User: The target is a HAD-IB family phosphatase from Erysipelotrichia, possibly a single domain of it: MNVYDFDKTIYDGDSSKHFFLFNYKKQPSLMRYIPRQLWAFVQYVLRRIDKTQMKDIIYTYFQGIPDIDERVAEFWEKHDDNIQLWYLKQRADDDVIISASPTFLLQPMCDQLGVHLIASEVDKKTGENLRPNCYGEEKPVRFQEHYDVEAIDMFYSDSYSDDPMAKLAKEAVLVKKDKLKPW

The starting design is a 90-residue minibinder: MSRRRRDDDDDDEEARRFRRKIDRYEIFISAELRKHPGNRELRRLLKIVRDLRRNGKFTPESRARFRRVLRIFQRFLKRRKQAARRRRRQ

How does it sit on the target?

Reply: The binder's first helix places Arg20, Lys21, Arg24 and Tyr25 by the target's acidic Asp80 and Asp81, while its Ile27 and Phe28 meet a hydrophobic patch. From its third helix, Gln74, Leu77 and Lys81 reach the target's Asp111 and Gln112. All structures here are models, and the binding effects are predicted from them rather than measured.

User: What happens with Tyr25Met, Phe28Glu and Lys35Phe together in the binder's first helix?

Reply: Predicted affinity is far lower, and the variant has no reliable placement. Tyr25 had hydrogen-bonded to the target's Asp80 and Gln112, Phe28 had rested on its Met109 and Leu113, and Lys35 had no steady partner. Losing those hydrogen bonds and putting a charge against hydrophobic residues could both hurt.

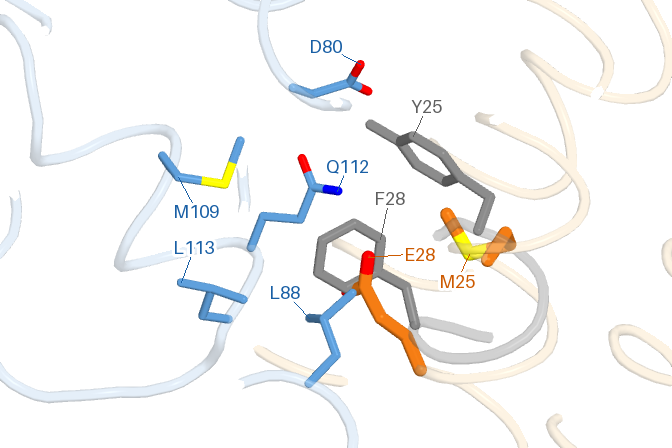
Phe28Glu and Tyr25Met near the target's Asp80, Met109, Gln112 and Leu113, with old side chains gray, new ones orange and target residues blue. The close-ups each come from a single predicted structure, whose polar contacts are dashed; the discussion ignores those that don't recur across predictions.

User: And Leu77Tyr, in the third helix?

Reply: Computed binding goes down. Leucine packs against the target's Gln112, and tyrosine keeps that contact while also reaching Asp111, so the contacts alone don't explain the drop.

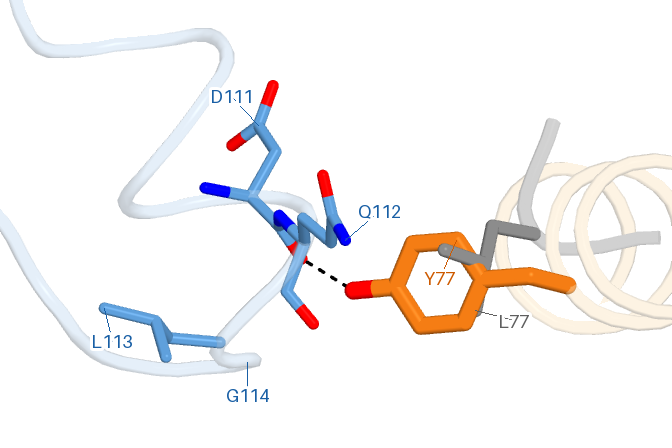
Leu77Tyr beside the target's Asp111, Gln112 and Leu113.

User: What about Arg24Ile, Phe28Ser and Lys35Arg?

Reply: This variant scores below the starting design. The binder shifts, and its Arg20 trades a salt bridge with the target's Asp81 for a backbone hydrogen bond. Ile24 lies against the target's Ile83, Leu88, Met109 and Leu113, but lacks arginine's hydrogen bonds to the backbone of Asp81 and Ile83. Ser28 swaps hydrophobic packing for a bond to the target's Gln112 backbone, and Arg35 only grazes Gly114. No single mutation can be blamed.

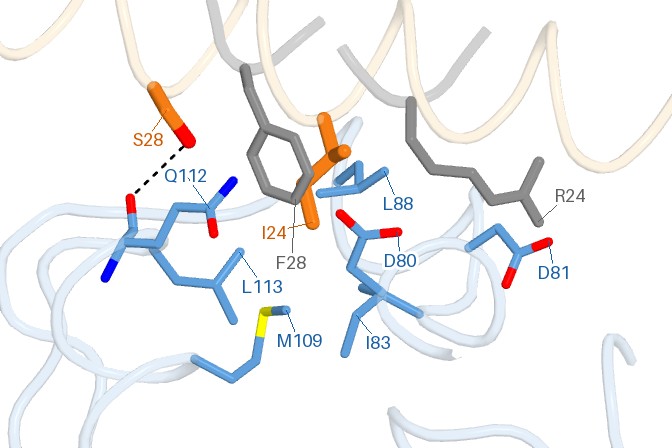
Arg24Ile and Phe28Ser among the target's Asp81, Ile83, Leu88, Met109 and Leu113.

User: How does Arg17Ala fare, earlier in the first helix?

Reply: Predicted affinity decreases. Arginine only brushes the target's Lys78 and Asp81, and alanine brushes just Asp81. Positive charge near this acidic surface may help even without close contact.

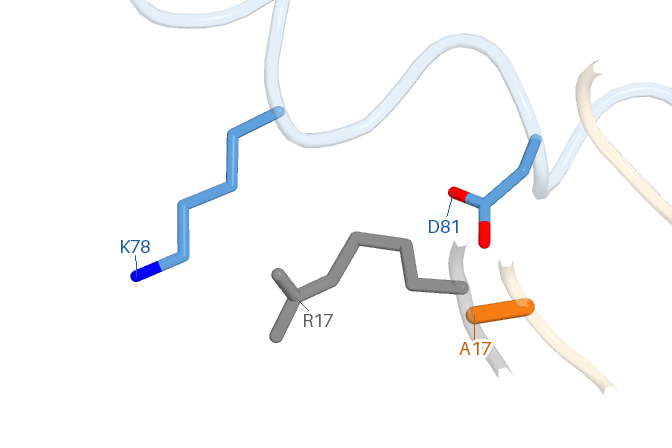
Arg17Ala near the target's Lys78 and Asp81.

User: What does Leu77Asp do?

Reply: The modelled interaction gets weaker, with no dependable pose. Leucine's packing on the target's Gln112 may be hard to replace with a short acid, especially near Asp111. Since tyrosine also scores lower, a medium-sized hydrophobic residue seems to suit this position.

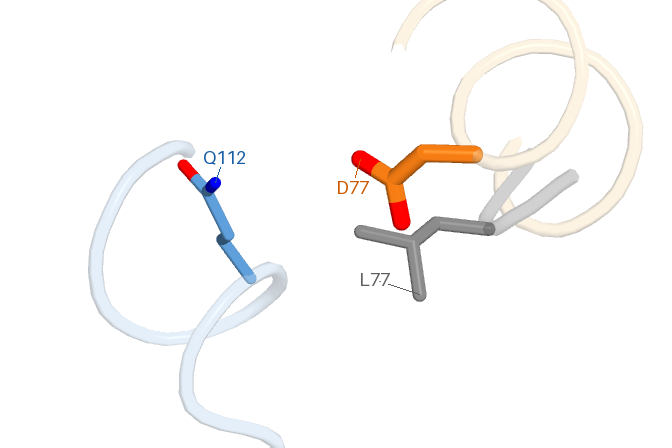
Leu77Asp next to the target's Gln112.

User: And Arg24Asn alone?

Reply: Computed binding goes down sharply, and the binder's position becomes uncertain. Besides hydrogen-bonding to the target's backbone, arginine lies along its Asp81, Leu85 and Leu88. Asparagine is probably too short to cover that surface.

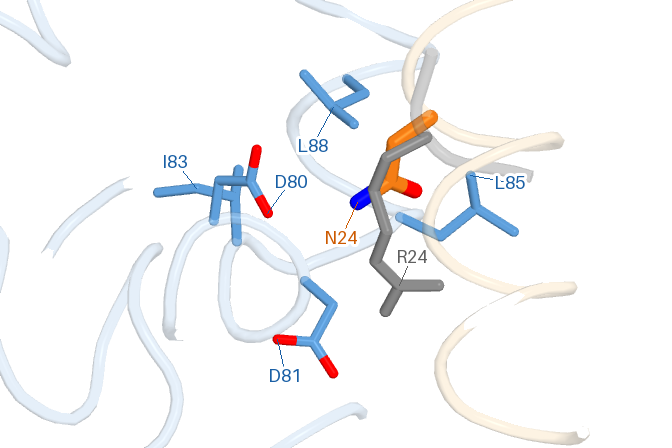
Arg24Asn by the target's Asp81, Ile83, Leu85 and Leu88.

User: What about Arg20Phe, one helical turn away?

Reply: It scores far below the starting design and yields no trustworthy pose. Arg20 forms a salt bridge with the target's Asp81, which an uncharged ring cannot do, so that pairing likely helps anchor the helix.

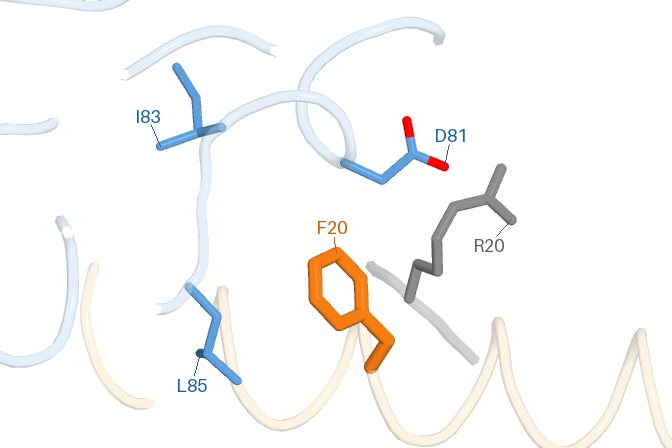
Arg20Phe near the target's Asp81, Ile83 and Leu85.

User: How does Tyr25Gln do?

Reply: Predicted affinity is much lower, and the model cannot place the binder with confidence. Tyrosine packs on the target's Asp80 and hydrogen-bonds to it and Gln112. Glutamine can form hydrogen bonds too, so the ring's reach or shape may be what matters.

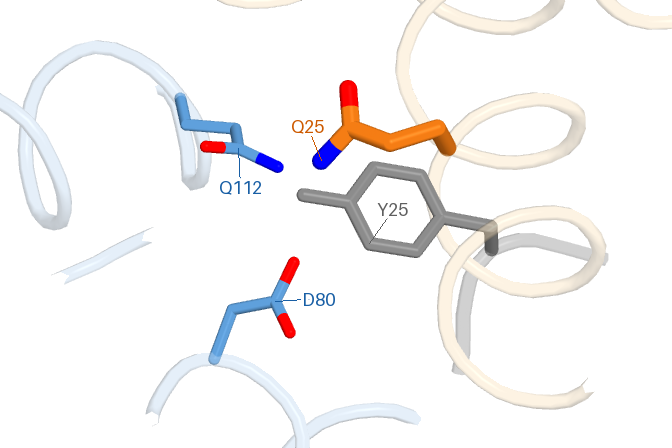
Tyr25Gln beside the target's Asp80 and Gln112.

User: And Arg24Gln?

Reply: The modelled interaction gets far weaker, leaving the pose unresolved. Glutamine is longer than asparagine, but apparently replaces neither arginine's backbone bonds nor its packing on the target's Leu85 and Leu88.

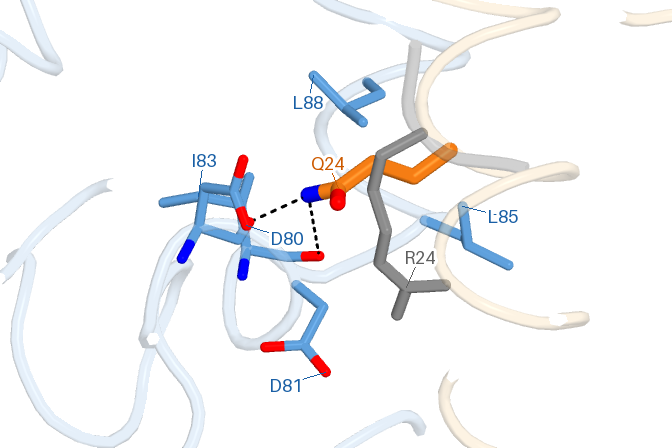
Arg24Gln by the target's Asp81, Ile83, Leu85 and Leu88.

User: What if Arg20Gln, Arg24Asn and Phe28Lys are combined?

Reply: Predicted affinity decreases steeply, with no settled binding mode. The variant removes the charge paired with the target's Asp81 and puts a charge where phenylalanine met Met109 and Leu113. Arg24Asn causes a large drop by itself, so this says little about the other mutations.

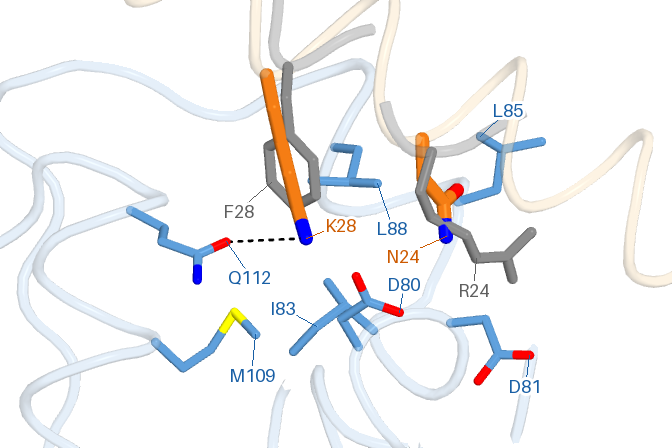
Arg24Asn and Phe28Lys near the target's Asp81, Ile83, Leu88 and Met109.

User: And Arg20Glu, Arg24Tyr and Tyr25Phe?

Reply: Computed binding goes a long way down, and no clear pose emerges. Glu20 could repel the target's Asp81, Tyr24 replaces the arginine that gripped its backbone, and Phe25 lacks the hydroxyl that bonded to Asp80 and Gln112. This variant cannot separate those effects.

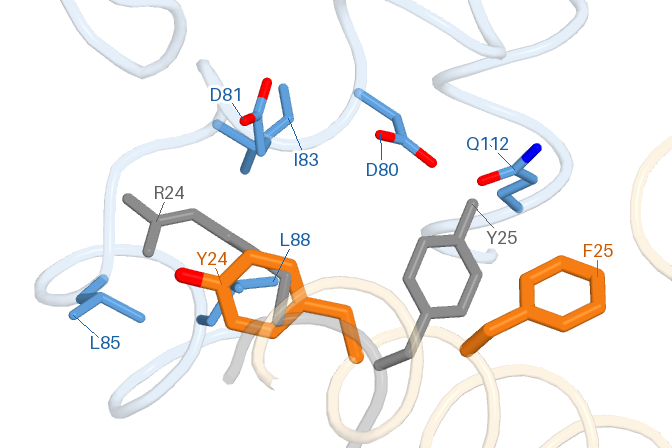
Arg24Tyr and Tyr25Phe by the target's Asp80, Asp81, Ile83 and Gln112.

User: What about Lys21His, Arg24Val and Tyr25Arg?

Reply: The variant scores far below the starting design, and its placement is unreliable. Lys21 had a salt bridge with the target's Asp80 and a hydrogen bond to its Glu77 backbone, which the shorter, mostly neutral histidine may not maintain. The side chains at 24 and 25 also bonded to this acidic stretch, so the cause may be shared.

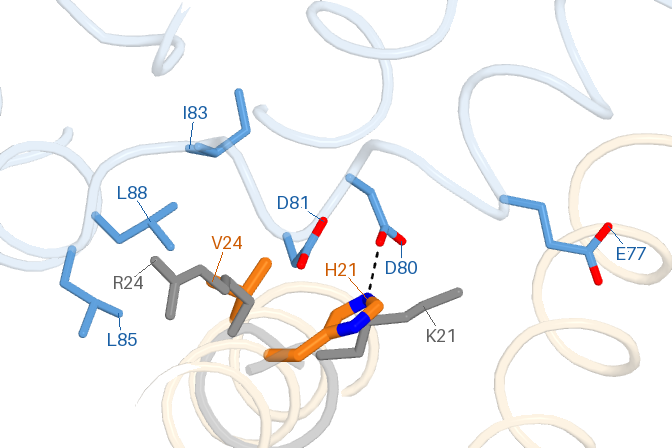
Arg24Val and Lys21His near the target's Glu77, Asp80, Asp81 and Ile83.

User: What does Asn39Ser do, in a binder loop?

Reply: Predicted affinity is essentially unchanged. Neither side chain makes steady contact with the target, and the starting design remains the best design so far.

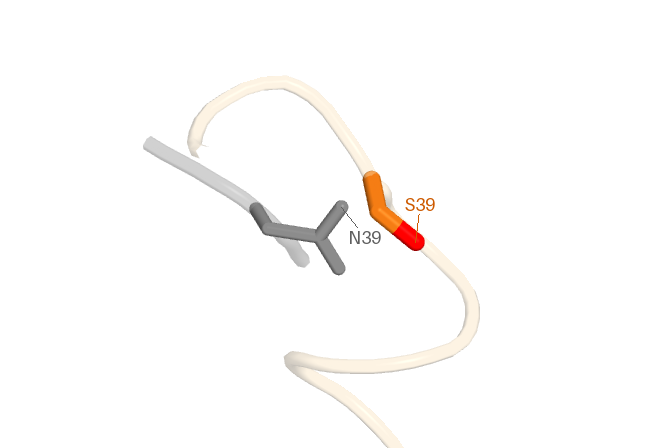
Asn39Ser, with no target residue close enough to draw.

User: And Arg24Tyr alone?

Reply: Predicted affinity increases greatly, making this the best design so far. Tyrosine gives up arginine's backbone bonds and packs on the target's Ile83 and Leu88, and the binder shifts. Its Lys21 gains a salt bridge with the target's Glu77, Ile27 moves from Leu88 to Leu85, and Phe28 reaches Arg91, while Tyr25 lets go of Asp80.

A broad ring may cover this hydrophobic surface better than the smaller replacements, though the new pose could contribute as much. The earlier drop with Tyr24 therefore seems due to the accompanying Arg20Glu, Tyr25Phe or both.

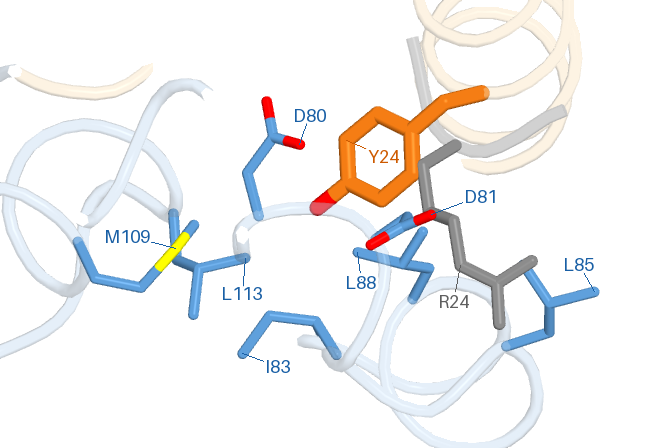
Arg24Tyr among the target's Asp81, Ile83, Leu85 and Leu88.

User: Starting from that design, what do Glu13Arg, Tyr24Arg and Lys35Arg do?

Reply: The modelled interaction gets stronger, and all three mutations are kept. Arg24 gives up tyrosine's packing on the target's Ile83 and Leu88, regains the backbone bonds to Asp81 and Ile83, and lies against Asp81 and Leu85. Lys35 had been bonding to the target's Arg91 backbone, and Arg35 bonds to that of Lys89 as well. The binder's Leu77 gains contacts with the target's Arg91 and Leu113.

Position 13 has no steady contact either way, though its charge reversal might suit an acidic target. None of these mutations is isolated, so the credit stays with the set.

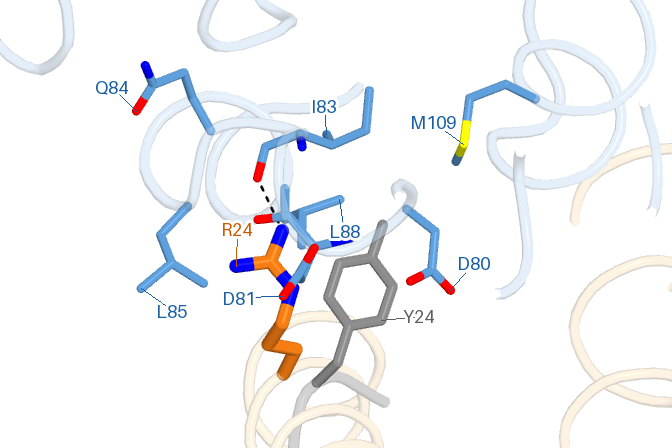
Tyr24Arg by the target's Asp81, Ile83, Leu85 and Leu88.

User: Which design is best overall?

Reply: That last variant, which scores far above the start and has a confidently modelled interface. With Arg24 restored, it differs from the start only by Glu13Arg and Lys35Arg: MSRRRRDDDDDDREARRFRRKIDRYEIFISAELRRHPGNRELRRLLKIVRDLRRNGKFTPESRARFRRVLRIFQRFLKRRKQAARRRRRQ

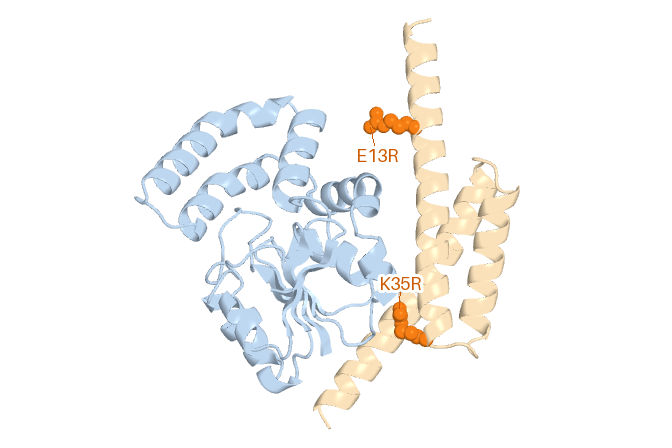
The final complex, with the target pale blue, the binder pale orange and side chains that differ from the start as orange spheres.

User: So what does this target want from a binder?

Reply: The predictions favor positive side chains at binder positions 20 and 21, pairing with the target's Asp81 and Asp80, with Arg17 nearby. Position 24 suits a large residue, either arginine to bond with the backbone or tyrosine to cover Ile83 and Leu88. Tyrosine is worth keeping at 25, although it has no steady contact in the final model.

That model also sets the binder's hydrophobic Ile27, Phe28 and Leu77 against the target's Leu85, Leu88 and Leu113, and Arg35 against the backbone of Lys89 and Arg91. The binder's Glu32, Arg80 and Arg88 form salt bridges with the target's Arg91, Asp93 and Asp94, respectively, though no variant tests them.

The predictions argue against asparagine or glutamine at 24, glutamine at 25, losing the charge at 17 or 20, and tyrosine or aspartate at 77. Polar replacements at 28 also look unfavorable, but appear only alongside other mutations.